# Residue replacements in a minibinder against RimM

Target, ribosome maturation factor RimM: MSSAPNASALMKIGQLKKPYGIKGWLWVFSETDDRTAIFDIKPWWMKTATGMKPLTVKAWRQQGTGVVAQFEQIPDRNVAETMNGVTLWVEQDILPEPAEDEYYWSDLVTLRVINEQDEYLGDITEMFETGAHAIMRVAATSDSLDKEERLIPWHKQTVVKVDLTEKTVLVAWPSDY

Starting binder, 79 residues: QRLSVTQQAVLLFRLLVRSVKNGRFSERVERRYFRRLRRLARKRAKGDPEKTARAMRQYKAIFKILIEEAREYLRARLQ

Predicted structure:
């Protein structure tokens, strides 16, 4: 009755492999480079002949060079033996939030953003994670160059200098972006 | 609460980074993301063509930076 999200909204993240032991544990093949990162992404869907069904991780651990997991829906080896080869899927918009850099984000919010052309672009109002570089939201003020909001990536080549004393961030970012 | 246009763009950037790091990035995926980003740019610009183009320049510049970083991550993992 209840069906999984549209297949175009799902991303394959792994596959169940052979059973491990008698209590429903299985080896899990992960498509992520860090094999354990898959367990931070929820909820999981398993692809079956009748559609996508939910799969809930109860426990997991590293075992040798691989990973094993136990699931609410797979209580013993009898059920686990039927699951070998089942593919695992998640919604594309669910991503783990990686830890970010040396600055506290609370210290960055409210800083004035100025580019290398001495144009005041606005103040940092929010920081966002992406899994690569953070993005700062720069909101215009009454004194800024224009009334445009900007998204500026927080990375080494863009953020030239942070001055927490003067409450400024110098960026290599053109104003027409 | 509804996500702002900016929050929606950030979510698209997150998905983009994920697709590159997992080796799932392709020309077709790129076109899909750019279509979605252009729709957000129009909404942010309230239909103004010049402001839409400006927002797209911003989004493309961010895209370039994020995808290069994600590709460097992938290359380091393959060595």
């Amino acid at each position: 009755m209840s069906s999984a999200p549209n297949a175009s909204a799902l991303m394959k993240i792994g596959q169940l492999k052979k059973p491990y032991g008698i209590k429903g544990w299985l080896w899990v093949f992960s498509e992520t480079d860090d094999r354990t990162a898959i367990f931070d992404i929820k909820p999981w869907w398993m692809k079956t002949a009748t559609g996508m069904k939910p799969l809930t991780v109860k426990a997991w651990r590293q075992q040798g060079t691989g990973v094993v997991a136990q699931f609410e829906q797979i209580p013993d080896r009898n059920v686990a033996e039927t699951m070998n080869g089942v593919t695992l899927w998640v919604e594309q918009d669910i991503l783990p939030e990686p830890a970010e850099d040396e600055y506290y984000w609370s210290d960055l919010v409210t800083l004035r953003v100025i580019n290398e052309q001495d144009e005041y672009l606005g103040d940092i109002t929010e920081m966002f994670e992406t899994g690569a570089h953070a993005i700062m939201r720069v909101a215009a003020t009454s004194d800024s160059l224009d009334k445009e909001e900007r998204l500026i990536p927080w990375h080494k080549q863009t953020v030239v200098k942070v001055d927490l004393t003067e409450k400024t961030v110098l960026v290599a970012w053109p104003s027409d972006y | 609460q509804r996500l702002s246009v900016t929050q929606q763009a950030v979510l698209l950037f997150r998905l983009l980074v994920r697709s590159v790091k997992n080796g799932r990035f392709s020309e077709r995926v790129e076109r899909r993301y750019f279509r979605r980003l252009r729709r957000l740019a129009r909404k942010r610009a309230k239909g103004d063509p010049e402001k839409t183009a400006r927002a797209m320049r911003q989004y493309k510049a961010i895209f370039k930076i994020l995808i290069e970083e994600a590709r460097e991550y992938l290359r380091a993992r393959l060595q």

The target site combines strand residues, including Phe128, Ile135, Leu151 and Pro153, with loops bearing Glu129 to His133, acidic Glu148 and Glu149, and aromatic Trp173 and Tyr177. The binder meets it mainly through helices 1 and 3. All structures and outcomes here are computed, not measured. Each mutant is made from, and compared with, the working design, the best so far.

## Val10 to Trp, Val17 to His

In binder helix 1, Val10 rests on target Phe128, and Val17 on target Gly131 and Ala132. Replacing both is predicted to be severely damaging. No reliable pose emerges. Larger rings may crowd the interface, but neither replacement can be blamed alone.

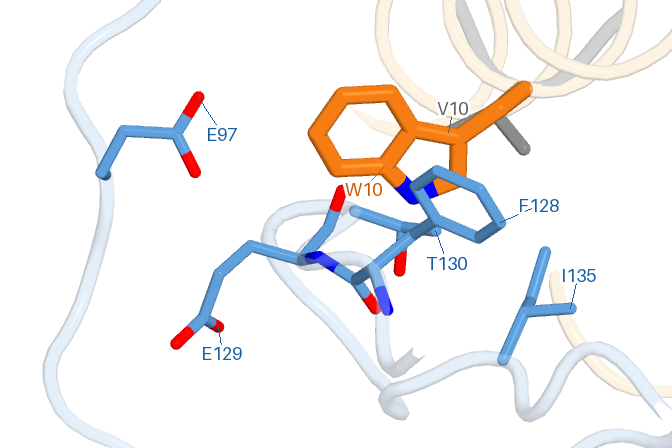
Val10 to Trp on the earlier pose near target Phe128 and Ile135, with the old side chain gray, the new orange and target residues blue. Only one of the repeated predictions is pictured each time, with dashes for its possible hydrogen bonds; the discussion ignores those that don't recur across predictions.

## Lys21 to Asp

Binder Lys21 hydrogen-bonds to the backbone of target Gly131. Aspartate is predicted to be tolerated. That bond disappears and the binder shifts, losing packing around target Thr130 to Ala132 while its Arg36 pairs with target Asp34. New contacts may offset the losses.

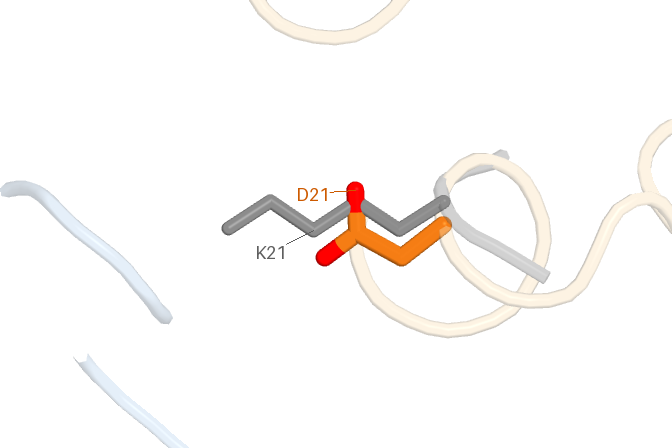
Lys21 to Asp, with no target residue close enough to draw.

## Arg77 to Glu

Binder Arg77, late in helix 3, has no lasting target contact. Reversing its charge is predicted to be tolerated. Glutamate also stays unengaged, although the pose shifts and binder Arg54 pairs with target Glu148.

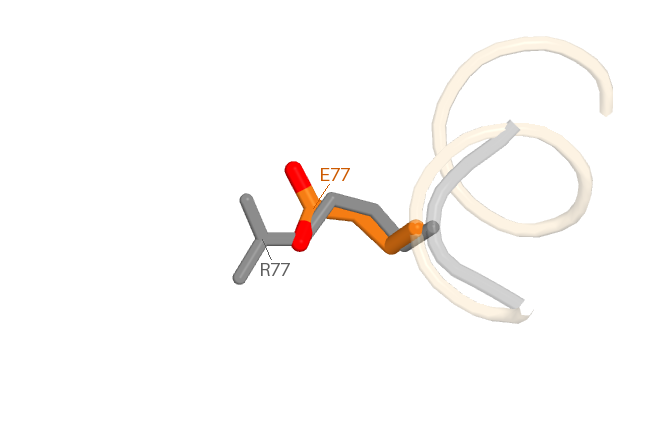
Arg77 to Glu, with no target residue nearby.

## Tyr73 to Asp, Arg77 to Ser

Neither of these helix 3 residues steadily touches the target. The prediction is neutral. The smaller side chains remain uninvolved, while a shifted pose lets binder Glu69 hydrogen-bond to target His155.

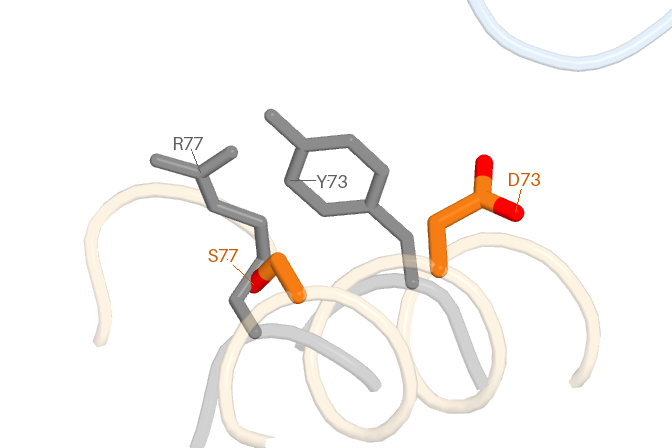
Tyr73 to Asp and Arg77 to Ser, with no target residue in range.

## Arg24 to Glu

Arg24 occupies a binder loop without a regular target partner. Glutamate is predicted to be tolerated. The pose moves, but the new residue finds no partner either, probably explaining why charge matters little here.

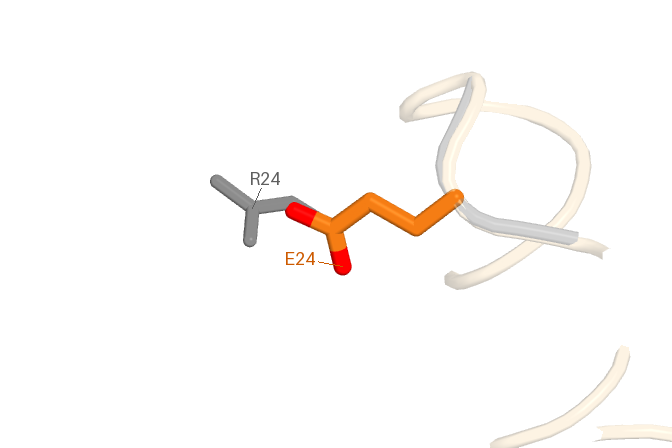
Arg24 to Glu, with no target residue close by.

## Thr6 to Ser, Arg54 to Val

Binder Thr6 touches target Phe128 and Leu151 and hydrogen-bonds to Glu149. Binder Arg54 forms a salt bridge with target Asp146 and touches Glu148 and Asp176, but lies near positively charged Arg150.

Together the replacements are predicted to be tolerated. Ser6 keeps the hydrogen bond and Leu151 contact, Val54 only grazes target Tyr177, and binder Gln58 loses contacts as the pose shifts. Relief of charge repulsion may compensate.

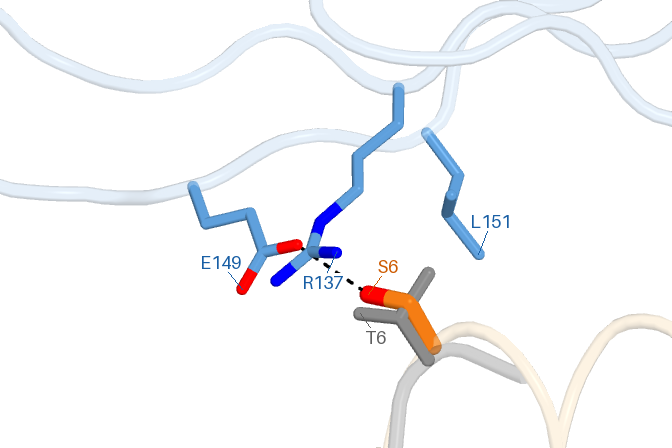
Thr6 to Ser beside target Arg137, Glu149 and Leu151.

## Val5 to Thr

Binder Val5, early in helix 1, makes no consistent target contact. Threonine is predicted to be neutral. It too stays free, and although binder Leu3 and Leu11 reach target Glu31 and Ile41 in a shifted pose, no benefit follows.

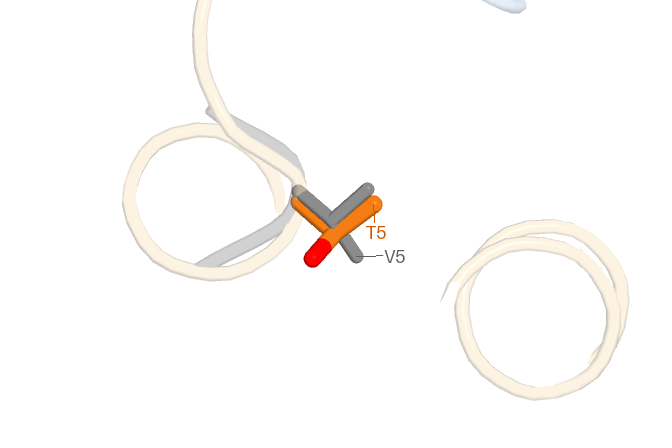
Val5 to Thr, with no target residue near enough to show.

## Tyr73 to Leu, Arg77 to Phe

These unengaged binder positions now receive hydrophobic side chains. The pair is predicted to be tolerated. Leu73 reaches target Ala132 and Phe77 reaches target Leu95, but the shifted binder loses its Ile62 contact with target Trp173, possibly cancelling any gain.

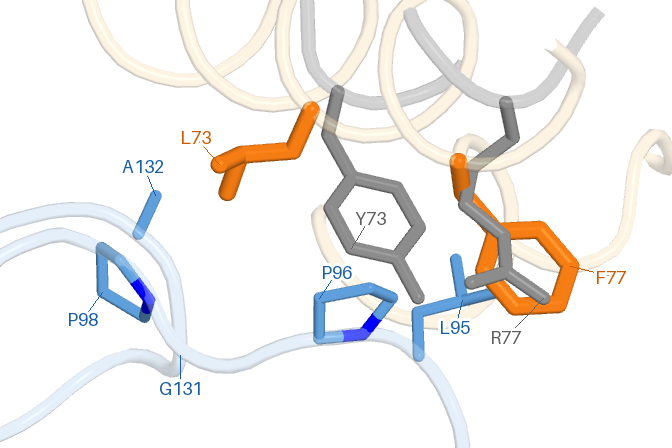
Tyr73 to Leu and Arg77 to Phe near target Leu95 and Ala132.

## Tyr33 to Phe

Binder Tyr33, in helix 2, has no steady target partner. Removing its hydroxyl is predicted to be tolerated. Phenylalanine likewise stays off the target, and new contacts near the binder's N-terminus bring no apparent advantage.

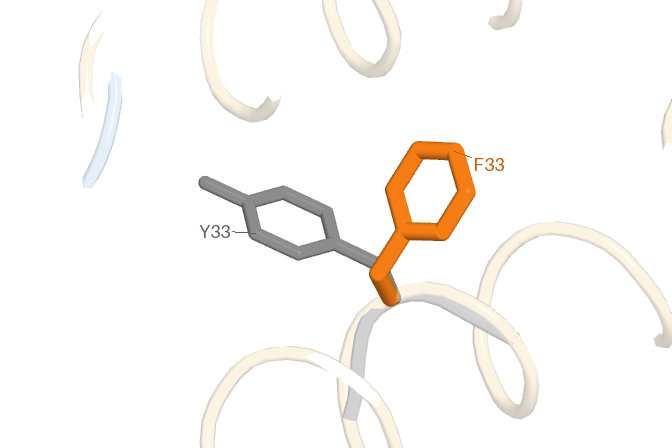
Tyr33 to Phe, with no target residue in the vicinity.

## Arg14 to Pro, Arg54 to Gln

Binder Arg14 hydrogen-bonds to the backbone of target Glu129 and lies against Thr130, while binder Arg54 pairs with target Asp146. This mutant is predicted to be damaging, and its placement becomes uncertain. Proline is the likelier cause, since it disrupts helices and an earlier mutant tolerated losing Arg54, but it is not tested alone.

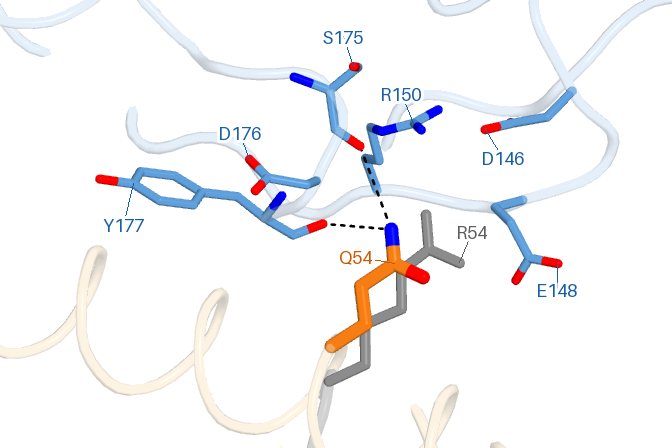
Arg54 to Gln near target Asp146, Glu148 and Arg150.

## Phe13 to Asn

Binder Phe13, in helix 1, leans on target Ile135. Asparagine is predicted to be damaging, leaving no dependable pose. A small polar amide probably cannot replace the ring's hydrophobic packing.

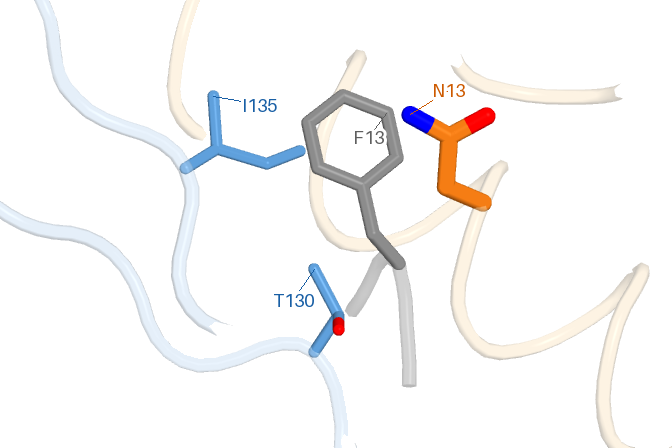
Phe13 to Asn beside target Thr130 and Ile135.

## Val10 to Leu, Leu11 to Glu

Binder Val10 touches target Phe128, while neighboring Leu11 has no stable contact. The combination is predicted to be advantageous and becomes the working design.

In a shifted pose, Leu10 spans target Phe128, Ile135 and Leu151, whereas Glu11 merely brushes Phe128. Binder Arg14 loses its bond to target Glu129. Fuller coverage of the hydrophobic strands plausibly explains the gain, though the replacements are not separated.

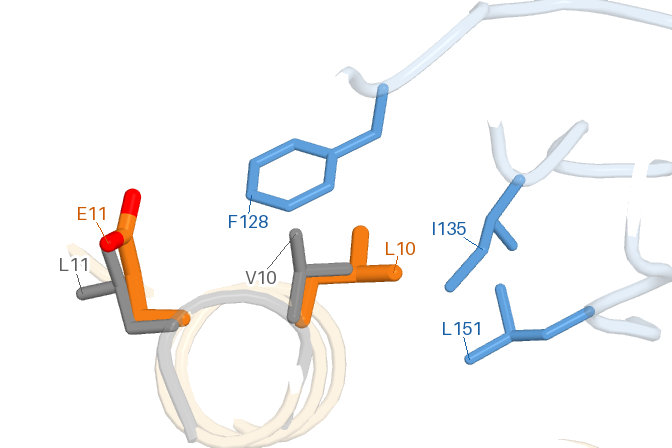
Val10 to Leu and Leu11 to Glu near target Phe128, Ile135 and Leu151.

## Arg44 to Lys, Ala61 to Lys

Binder Arg44, in helix 2, hydrogen-bonds to the backbone of target Glu149. Binder Ala61, in helix 3, sits against target Trp173 and Tyr177. The lysines together are predicted to be advantageous, and both are carried forward.

Lys44 forms a salt bridge with Glu149, while Lys61 keeps the aromatic packing and hydrogen-bonds to Tyr177. Binder Arg14 also regains its bond to target Glu129. Either lysine could be responsible.

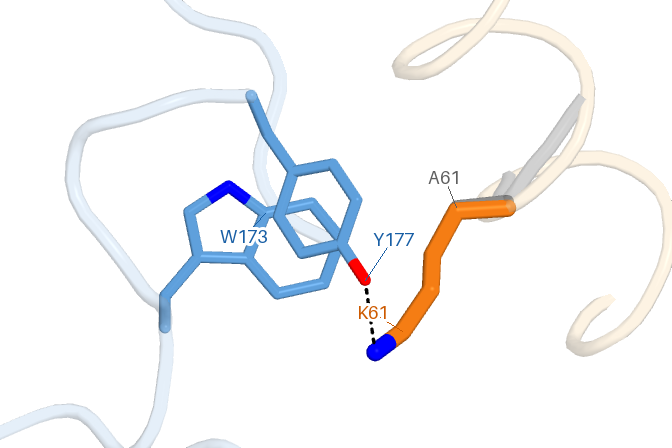
Ala61 to Lys beside target Trp173 and Tyr177.

## Leu10 to Asn

Binder Leu10 covers target Phe128, Ile135 and Leu151. Here asparagine is predicted to be severely damaging. It retains only Phe128, and binder Arg57 loses its bond to target Asp176. The amide resembles leucine in size, so its polarity probably suits this hydrophobic patch poorly.

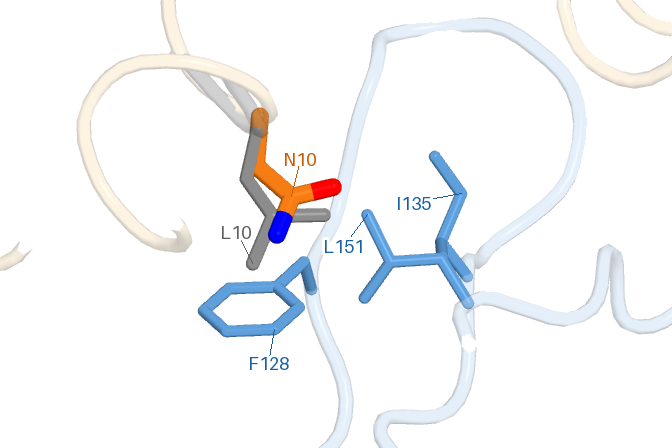
Leu10 to Asn against target Phe128, Ile135 and Leu151.

## Leu10 to Ile

The same binder leucine, on the same target strands, becomes its isomer. Isoleucine is predicted to be advantageous and enters the working design. It keeps target Phe128 and Ile135 but releases Leu151, while binder Thr6 regains target Phe128 and binder Leu66 reaches target Ala132. Its shape may seat the helices better, though the contacts give no clear explanation.

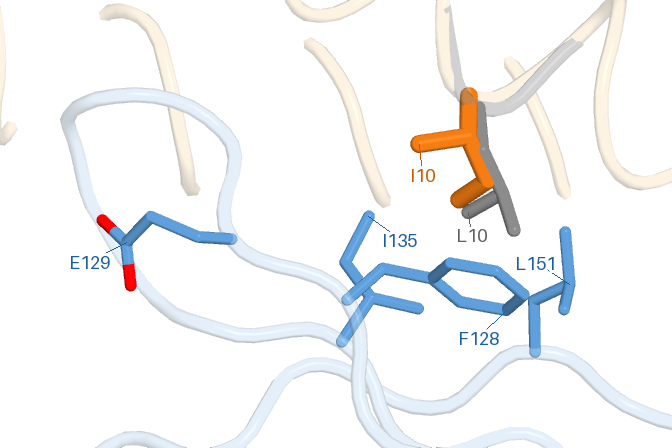
Leu10 to Ile among target Phe128, Glu129, Ile135 and Leu151.

## Glu69 to Tyr

Binder Glu69, in helix 3, lies against target Ala132 and His133. Tyrosine is predicted to be advantageous and is retained. The partners are unchanged, so the ring presumably covers this loop better than a flexible, charged side chain that is costly to shield from water.

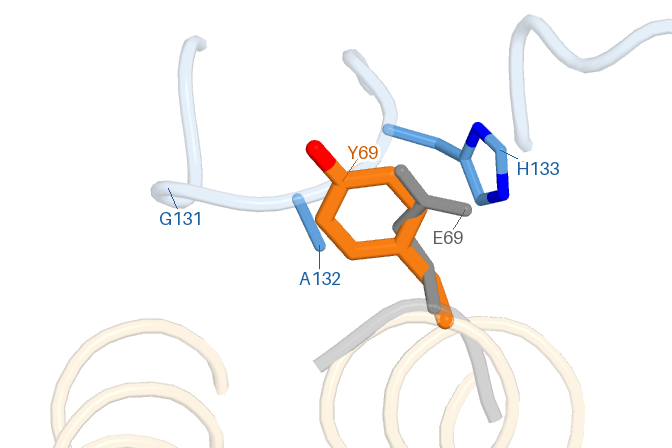
Glu69 to Tyr beside target Gly131, Ala132 and His133.

## Arg24 to Gln

Binder loop residue Arg24 still lacks a target partner. Glutamine is predicted to be tolerated, leaving the working design unchanged. Like glutamate earlier, it makes no lasting contact.

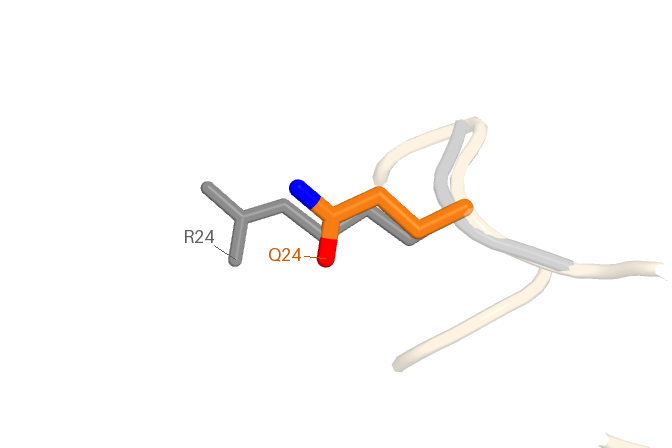
Arg24 to Gln, with no target residue close enough to appear.

## Lys61 to Ala, Tyr69 to Glu

Binder Lys61 touches target Trp173 and Tyr177, and binder Tyr69 touches target Ala132 and His133. Restoring both starting residues is predicted to be damaging. Their packing partners persist, and binder Ile62 gains target Trp173. Losing tyrosine's earlier benefit could explain the decline, so Lys61's own contribution remains unresolved.

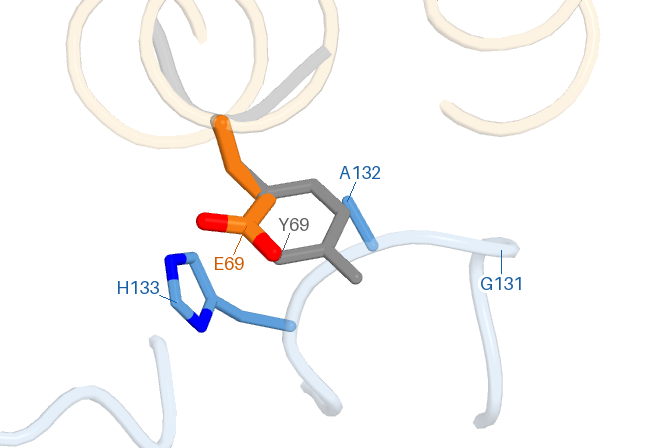
Tyr69 to Glu near target Gly131, Ala132 and His133.

## The final design and what RimM favors

The best design carries Ile10, Glu11, Lys44, Lys61 and Tyr69. It is predicted to be far better than the start, with a confidently modelled interface.

Final sequence: QRLSVTQQAIELFRLLVRSVKNGRFSERVERRYFRRLRRLARKKAKGDPEKTARAMRQYKKIFKILIEYAREYLRARLQ

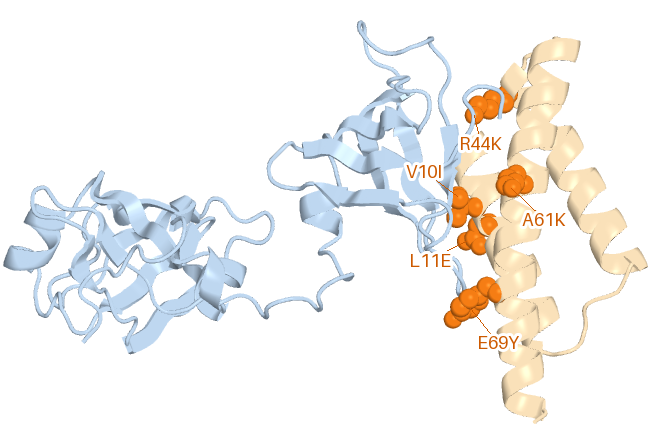
The final complex, with the target pale blue, the binder pale orange and side chains differing from the start as orange spheres.

The predictions favor a medium-sized aliphatic residue at binder position 10, preferably isoleucine, against target Phe128 and Ile135, and tyrosine at binder position 69 over target Ala132 and His133. They support lysines at binder positions 44 and 61 as a pair, facing target Glu149 and the Trp173 and Tyr177 rings respectively. Binder Phe13 is worth keeping, although it is not among the final model's steady contacts.

Binder Arg14 and Gln58 supply hydrogen bonds to the target backbone, while Val17, Ile62, Ile65 and Leu66 provide hydrophobic packing. None of these is tested alone. Binder positions 5, 21, 24, 33, 73 and 77 accept the replacements tried without predicted benefit.

The predictions argue against asparagine at binder positions 10 and 13 and, less certainly because they come from paired replacements, against proline within helix 1 or bulky rings at positions 10 and 17.